A phenylalanine is the lone aromatic residue on the strands that form this binding site, among aliphatic and polar neighbours. The target is a SusE outer membrane protein domain-containing protein from Flavobacteriia, possibly one domain of it, and the binder is a nanobody.

Target: MSKYNYTLFLLLFLIISCQEIINEENISNDTIQLLAPTNDAILATKQKISFNWEFLSGATNYQLQIATPNFAAANQIVLDTLIGGNDFAVDSLAAKSYEWRVKGFNSAFETAYTSNAFSVE

Starting nanobody: QVQLQESGGGLVQAGGSLRLSCAASGSLSSIKSMGWYRQAPGKQREFVAISNRLGSGIAGSVKGRFTISRDNAKNTVYLQMNSLEPEDTAVYYCNVYQHGKNYWGQGTQVTVSA

In silico complex, binder last:
Amino acid sequence: MSKYNYTLFLLLFLIISCQEIINEENISNDTIQLLAPTNDAILATKQKISFNWEFLSGATNYQLQIATPNFAAANQIVLDTLIGGNDFAVDSLAAKSYEWRVKGFNSAFETAYTSNAFSVE
Amino acid sequence: QVQLQESGGGLVQAGGSLRLSCAASGSLSSIKSMGWYRQAPGKQREFVAISNRLGSGIAGSVKGRFTISRDNAKNTVYLQMNSLEPEDTAVYYCNVYQHGKNYWGQGTQVTVSA
């Protein structure tokens, strides 16, 4: 009988969590502006490739993804990372067609993805 | 499922250096991203640096002073912090991102005195 009371108390303690009240800017209708690589850019193999975009006020983080040849018919998701900055550099990519995309988000809201295509030759 | 162990924080004078380490264990993906965020008192957690097997990113506010590196065999990421300023005072959190999920360490305090 007392063991059940301790167990019930522990279970109630575990499920009594304060919902964090988050006052986040609603960015769901905002658009990420991609800077480089520009759409349909042609890049060389064996080069560092910098992906960058404009900072979006209200976003605390971004999700950066790279697919080959594109997201609609991806053979491979080459990169999927969460970052709080507005750039990321890869050391090199193999010669293929690629698509990269970024969305911004915070704890409550997110943008749509914005995409650019590029190729490495 | 992922455990993170941070080390290397402490008190340092302005202009000094510290090196943070974070070792990850548990159910780890080979394509995981590992990195660092920081939170000063009364501020939101902010991005510092991220690294994965393909490359890295670093926040503009610390670019040129902080460097991220990793040892893939040990699932360990390092943050070399040079030219520290009082504004770098914060709790530094290790982060792992994989399969759409974030994992956080308990944090390590870095305090930079004038």
């Amino acid at each position: 009988m007392s063991k059940y009371n301790y167990t019930l108390f522990l279970l109630l303690f575990l499920i009594i969590s304060c919902q964090e009240i988050i006052n986040e800017e609603n960015i769901s209708n905002d658009t990420i502006q991609l800077l480089a690589p520009t759409n349909d850019a042609i890049l060389a193999t064996k080069q560092k490739i910098s992906f960058n975009w404009e900072f979006l006020s209200g976003a605390t983080n971004y999700q950066l993804q790279i697919a080959t040849p594109n997201f609609a018919a991806a053979n491979q998701i080459v990169l999927d990372t969460l970052i709080g900055g507005n750039d990321f550099a890869v050391d090199s990519l193999a010669a293929k067609s690629y698509e990269w995309r970024v969305k911004g988000f915070n704890s409550a809201f997110e943008t749509a993805y914005t995409s650019n295509a590029f190729s490495v030759e | 499922q992922v455990q993170l162990q941070e080390s290397g924080g402490g008190l340092v004078q302005a202009g000094g250096s510290l090196r943070l380490s974070c070792a990850a264990s548990g159910s780890l993906s080979s394509i995981k991203s590992m990195g660092w965020y920081r939170q000063a008192p009364g501020k939101q957690r902010e991005f510092v640096a991220i690294s994965n097997r393909l490359g890295s990113g670093i926040a503009g506010s610390v670019k040129g002073r902080f460097t991220i590196s990793r040892d893939n065999a040990k699932n360990t990421v390092y943050l070399q912090m040079n030219s520290l300023e009082p504004e770098d005072t914060a709790v530094y959190y290790c982060n792992v991102y994989q399969h759409g999920k974030n994992y956080w360490g308990q944090g390590t305090q870095v305090t930079v005195s004038a």

Every structure and effect here comes from comparing computed models, and none is measured. Numbering is sequential along each chain, without an antibody scheme. Mutations are made in the binder, always on the baseline, the best design so far.

At the start, binder Phe47, Ile50, Leu54 and Tyr97 pack against the target. Binder Ser33, Tyr37 and Tyr97 hydrogen-bond to target Thr81, Asn61 and Gln63, respectively, while the CDR2 backbone pairs with that of target Ala89 and Asp91.

## Design 1

With isoleucine 50 to serine and asparagine 102 to serine, would the binder lose grip?

Prediction: Yes, its grip would loosen greatly. Ile50 in CDR2 packs on target Phe88, and Asn102 in CDR3 grazes target Leu82. The variant has no reliable pose. Lost hydrophobic packing may contribute, but neither mutation is isolated.

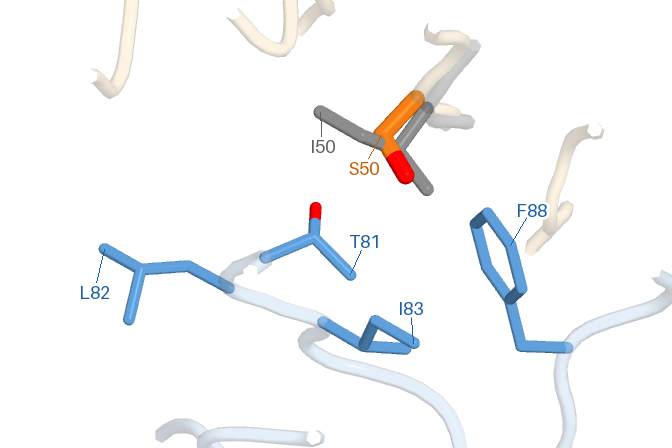
Isoleucine 50 to serine near target Ile83 and Phe88, with the old side chain gray, the new orange and the target blue. Dashes in these pictures mark polar contacts in a single prediction; the description keeps to bonds found in a majority of the models.

## Design 2

Which direction does binding move with tyrosine 97 to phenylalanine?

Prediction: Sharply downward. This CDR3 tyrosine bonds to target Gln63 and lies against Asp80, Thr81 and Leu82. Removing just its hydroxyl leaves the docking uncertain, suggesting that this partly polar patch needs more than a ring.

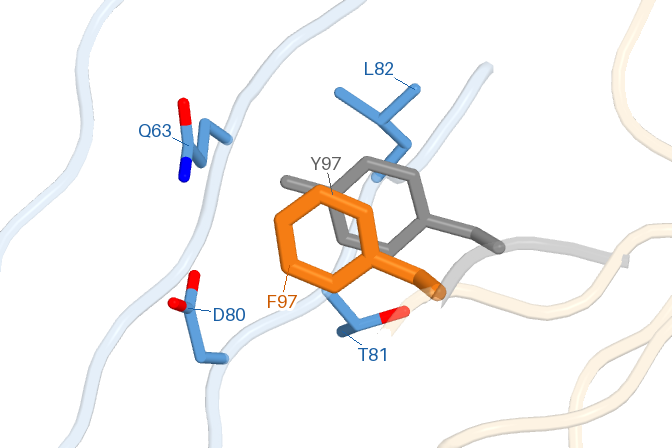
Tyrosine 97 to phenylalanine beside target Gln63 and Asp80.

## Design 3

Are leucine 54 to valine and tyrosine 97 to glycine tolerated together?

Prediction: No, much affinity is lost. Leu54 in CDR2 rests on target Val78 and Leu79. Shortening it while deleting the Tyr97 side chain gives no dependable complex, and either could be responsible.

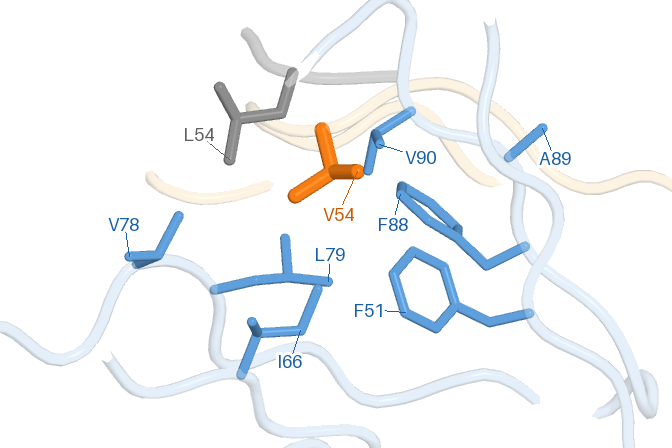
Leucine 54 to valine, overlaid on the baseline pose near target Val78 and Leu79.

## Design 4

Is glycine 55 to alanine likely to gain or lose affinity?

Prediction: Likely to lose a great deal. Gly55 skims target Phe88, Ala89 and Val90, between the CDR2 residues that pair with the target backbone. The variant finds no convincing placement, perhaps because a methyl crowds or strains the loop.

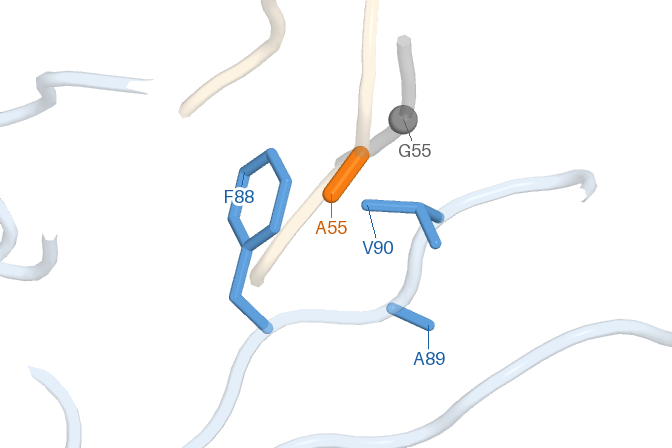
Glycine 55 to alanine, overlaid on the baseline pose near target Phe88 and Ala89.

## Design 5

Does isoleucine 50 to leucine make this a weaker binder?

Prediction: No, binding is about unchanged. Leucine retains the contact with target Phe88 and also reaches Ile83. Either isomer appears to suit this hydrophobic patch, and the baseline keeps isoleucine.

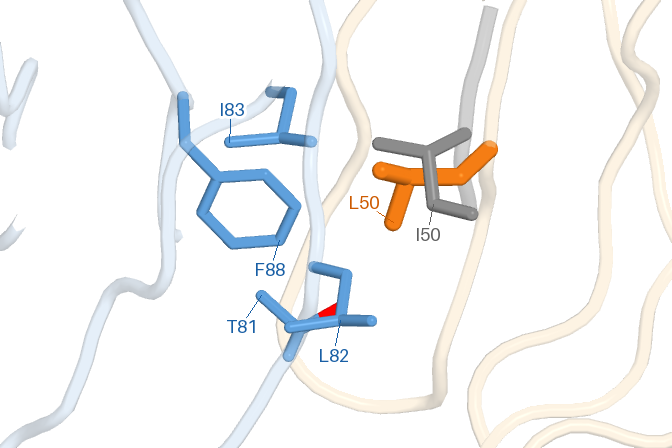
Isoleucine 50 to leucine beside target Ile83 and Phe88.

## Design 6

Would leucine 54 to glycine cost the binder its grip?

Prediction: Yes, its grip would loosen drastically, with no trustworthy pose. Glycine could still offer a backbone bond to target Asp91, but nothing to cover Val78 and Leu79, so the side chain probably matters.

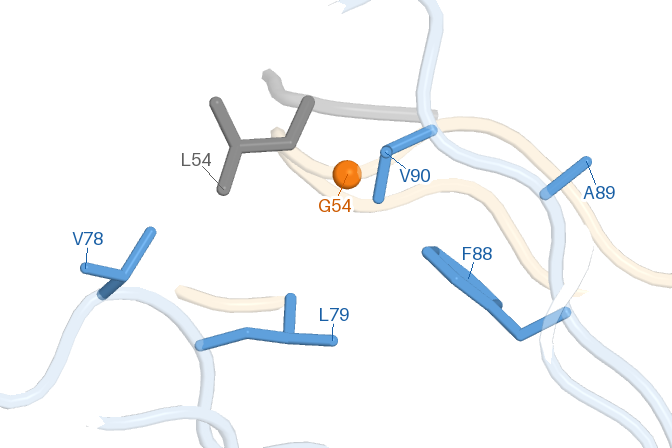
Leucine 54 to glycine, overlaid on the baseline pose near target Val78 and Leu79.

## Design 7

Which way does binding move with leucine 54 to tyrosine?

Prediction: Steeply downward. A large ring replaces the leucine against target Val78 and Leu79, and no credible docking emerges. Since glycine also fares badly, this spot seems to need a particular size and shape.

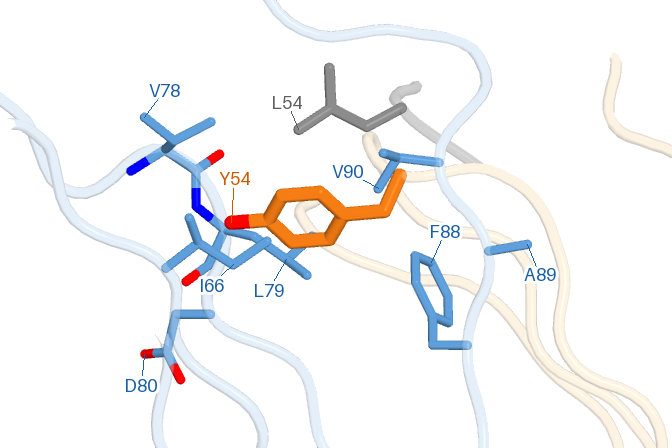
Leucine 54 to tyrosine, overlaid on the baseline pose near target Val78, Leu79 and Phe88.

## Design 8

Is histidine 99 to leucine tolerated without loss of affinity?

Prediction: Yes, and affinity even improves. Neither residue at this CDR3 position touches the target consistently, so contacts do not explain the gain. Leu99 joins the baseline.

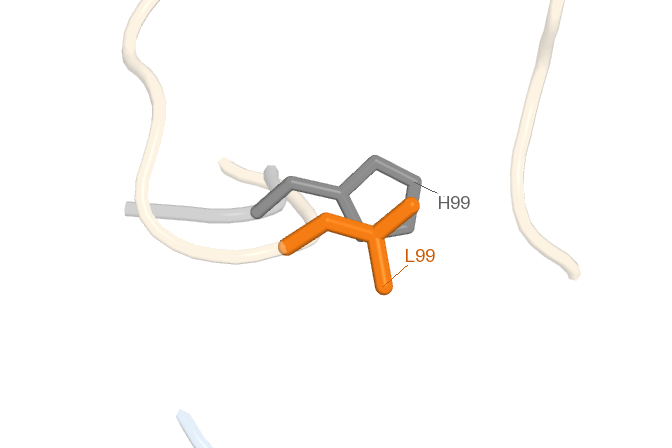
Histidine 99 to leucine, with no target residue close enough to draw.

## Design 9

Is affinity likely to rise or fall with serine 33 to phenylalanine and tyrosine 97 to phenylalanine?

Prediction: Likely to fall heavily. Ser33 in CDR1 and Tyr97 both lose their hydroxyls, removing groups able to bond with target Thr81 and Gln63, and the pose becomes unreliable. Phe97 is damaging alone, so the effect of Phe33 remains unknown.

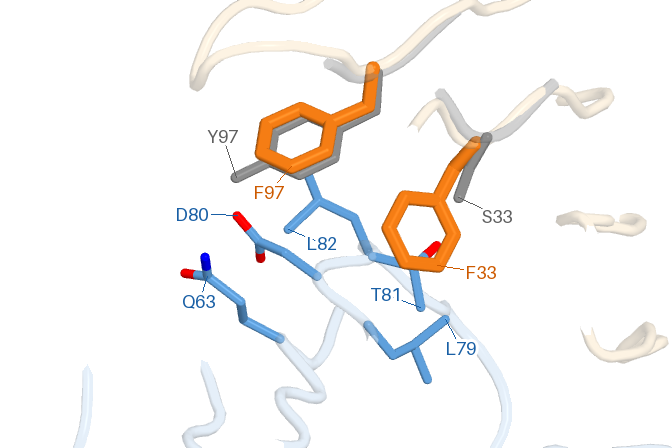
Serine 33 and tyrosine 97 to phenylalanine, overlaid on the baseline pose near target Gln63 and Thr81.

## Design 10

Does asparagine 102 to tyrosine weaken the binder?

Prediction: Yes, it is much weaker. Tyrosine packs against target Leu82, which asparagine only brushes. That added contact does not explain the loss, though the bulky ring may fit poorly within CDR3.

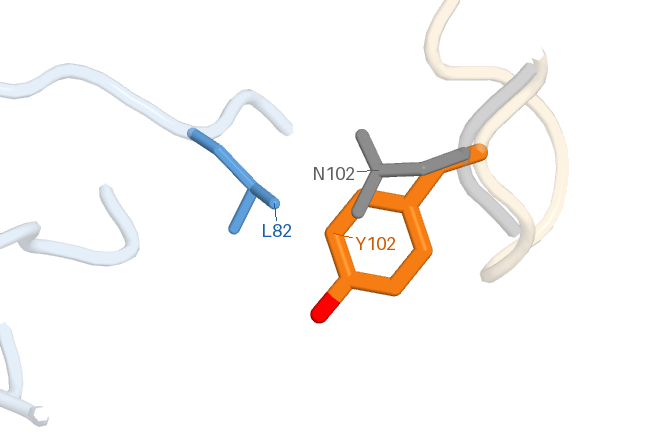
Asparagine 102 to tyrosine beside target Leu82.

## Design 11

With asparagine 102 to glutamine, would the binder lose grip?

Prediction: No, its grip would tighten. Glutamine also packs on target Leu82, and binder Tyr97 gains a hydrogen bond to target Asp80. An extra methylene plausibly supplies reach without tyrosine's bulk. Gln102 is carried forward.

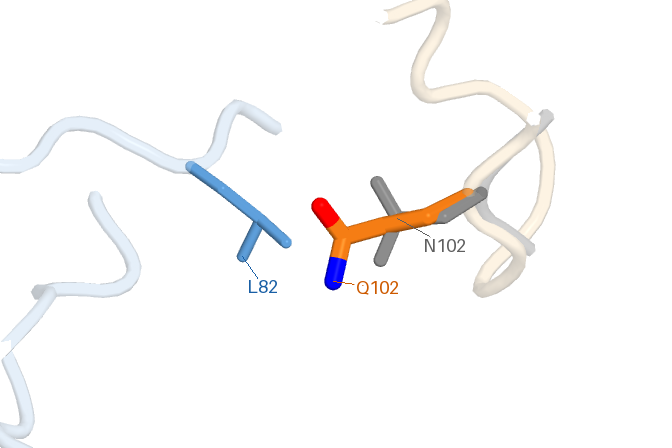
Asparagine 102 to glutamine beside target Leu82.

## Design 12

Which direction does binding move with isoleucine 31 to leucine and isoleucine 50 to valine?

Prediction: Upward. In CDR1, Leu31 lightly meets target Ile77 and Val78, where isoleucine has no stable contact. Val50 stays on target Phe88 but gives up Ile83, which Ile50 reaches in this baseline. Both mutations are kept, and their contributions cannot be separated.

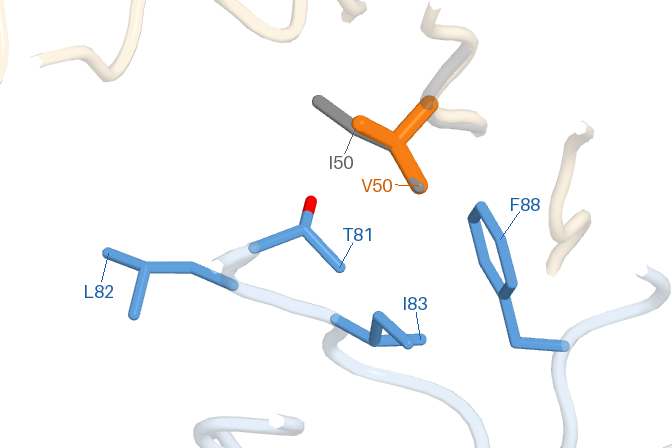
Isoleucine 50 to valine near target Ile83 and Phe88.

## Design 13

Is asparagine 52 to glycine tolerated?

Prediction: Yes, with affinity about unchanged. This CDR2 position still grazes target Leu79 and Phe88 but leaves Thr81. Binder Ser33 and Val50 gain packing and Arg53 bonds to the target's Val78 backbone, while binder Leu54 loses target Leu79. These shifts may cancel, and Asn52 stays.

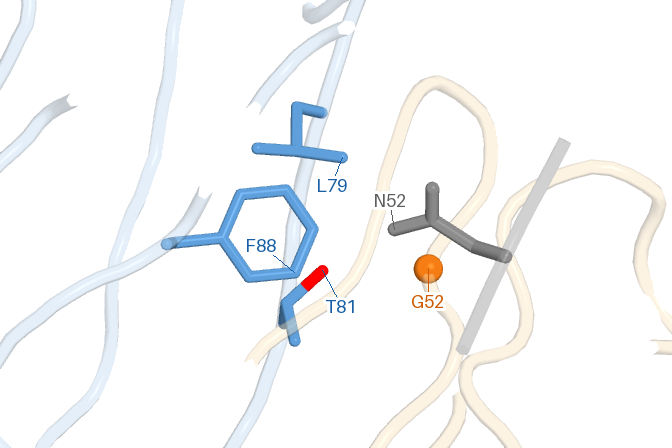
Asparagine 52 to glycine near target Leu79, Thr81 and Phe88.

## Design 14

Is arginine 53 to asparagine likely to gain or lose affinity?

Prediction: Likely neither; affinity probably holds. The CDR2 arginine only skims target Val78, and asparagine makes no lasting contact, so the long, charged side chain seems dispensable. The baseline is unchanged.

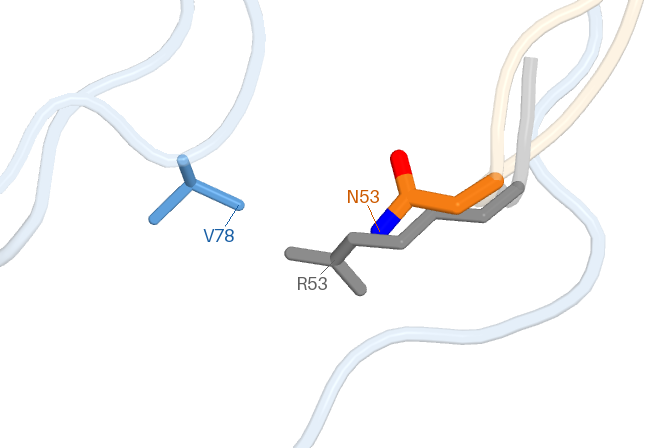
Arginine 53 to asparagine near target Val78.

## Design 15

Does tyrosine 97 to histidine make this a weaker binder?

Prediction: Yes, weaker. Histidine packs on target Asp80 and Leu82 and bonds to the Asp80 backbone, but loses the Gln63 bond and Thr81 packing. Its polar ring may partly substitute for tyrosine while lacking the reach.

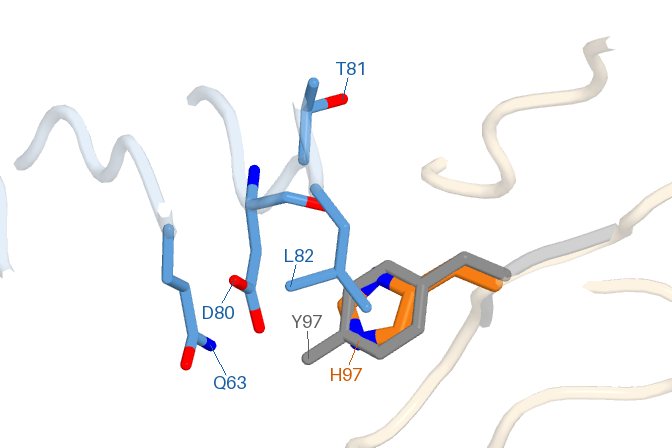
Tyrosine 97 to histidine among target Gln63, Asp80, Thr81 and Leu82.

## Design 16

Would glycine 100 to tyrosine loosen the binder's grip?

Prediction: No, its grip stays about the same. Glycine at this CDR3 position has no regular partner, whereas tyrosine hydrogen-bonds to target Gln65. A peripheral bond may barely repay the cost of displacing water. Gly100 remains.

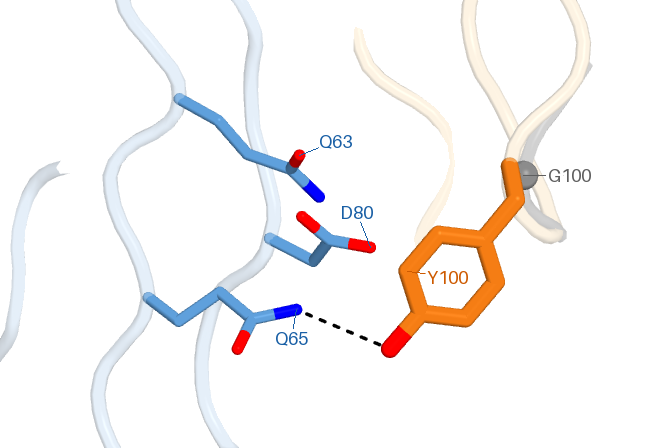
Glycine 100 to tyrosine near target Gln63, Gln65 and Asp80.

## Design 17

Which way does binding move with glycine 55 to serine?

Prediction: Far downward. Serine turns light contact into packing on target Phe88 and a bond to the Ala89 backbone. Despite other gains at binder Asn52 and Arg53, binder Ser33, Phe47 and Val50 lose contacts with target Thr81, Gly85 and Phe88, respectively. As with alanine, even a small side chain seems to disturb the fit.

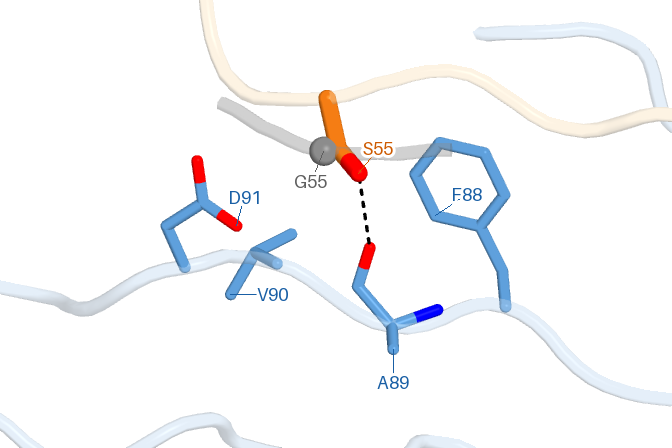
Glycine 55 to serine beside target Phe88 and Ala89.

## Design 18

Are valine 50 to isoleucine and asparagine 52 to glycine tolerated together?

Prediction: No, affinity is lost. Ile50 adds target Ile83 to its Phe88 contact, but position 52 now grazes only Phe88, and binder Leu54 slips off target Val78 and Leu79. Gly52 alone is neutral, which implicates isoleucine or the combination.

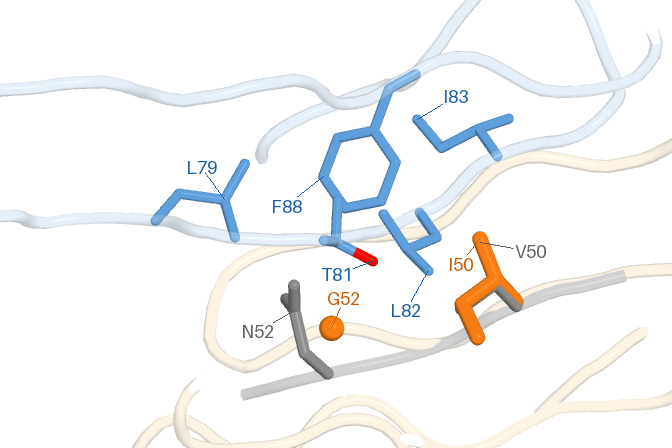
Valine 50 to isoleucine and asparagine 52 to glycine near target Leu79, Ile83 and Phe88.

## What this target wants

The best overall is design 12, which carries Leu31, Val50, Leu99 and Gln102. It is predicted to bind far better than the start, with a confidently modelled interface.

Final nanobody: QVQLQESGGGLVQAGGSLRLSCAASGSLSSLKSMGWYRQAPGKQREFVAVSNRLGSGIAGSVKGRFTISRDNAKNTVYLQMNSLEPEDTAVYYCNVYQLGKQYWGQGTQVTVSA

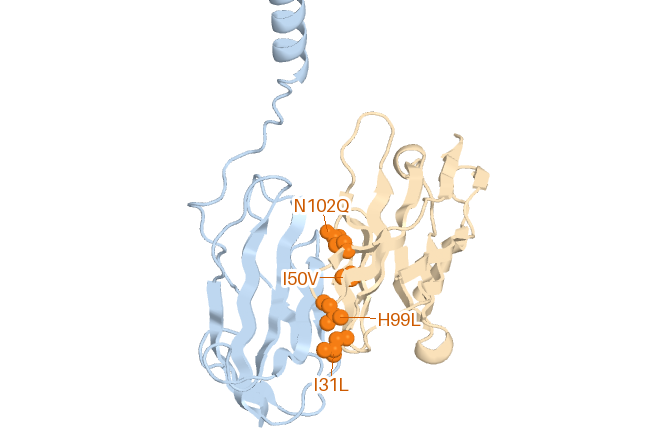
The final complex, with the target pale blue, the binder pale orange and mutated side chains as orange spheres.

The predictions favor binder Tyr97, whose ring lies along target Asp80 to Leu82 while it hydrogen-bonds to Gln63 and Asp80. In CDR2 they favor an aliphatic residue at 50 against target Phe88, leucine at 54 against Val78, Leu79 and Val90, and glycine at 55, between the backbone bonds to Ala89 and Asp91. Binder position 102 does best with a flexible glutamine on target Leu82. Leu99 helps for unclear reasons, and Leu31 is supported only alongside Val50.

The final model also pairs binder Ser33 with target Thr81 and binder Tyr37 with target Asn61, lays binder Phe47 over target Ile83 to Gly85, and forms a salt bridge from binder Lys63 to target Asp87. None of these binder residues is tested alone.

The predictions argue against a side chain at binder position 55, glycine or tyrosine at 54, phenylalanine or histidine at 97, and tyrosine at 102. Positions 52, 53 and 100 accept the single mutations tried. An added contact is worth judging by what happens across the whole interface.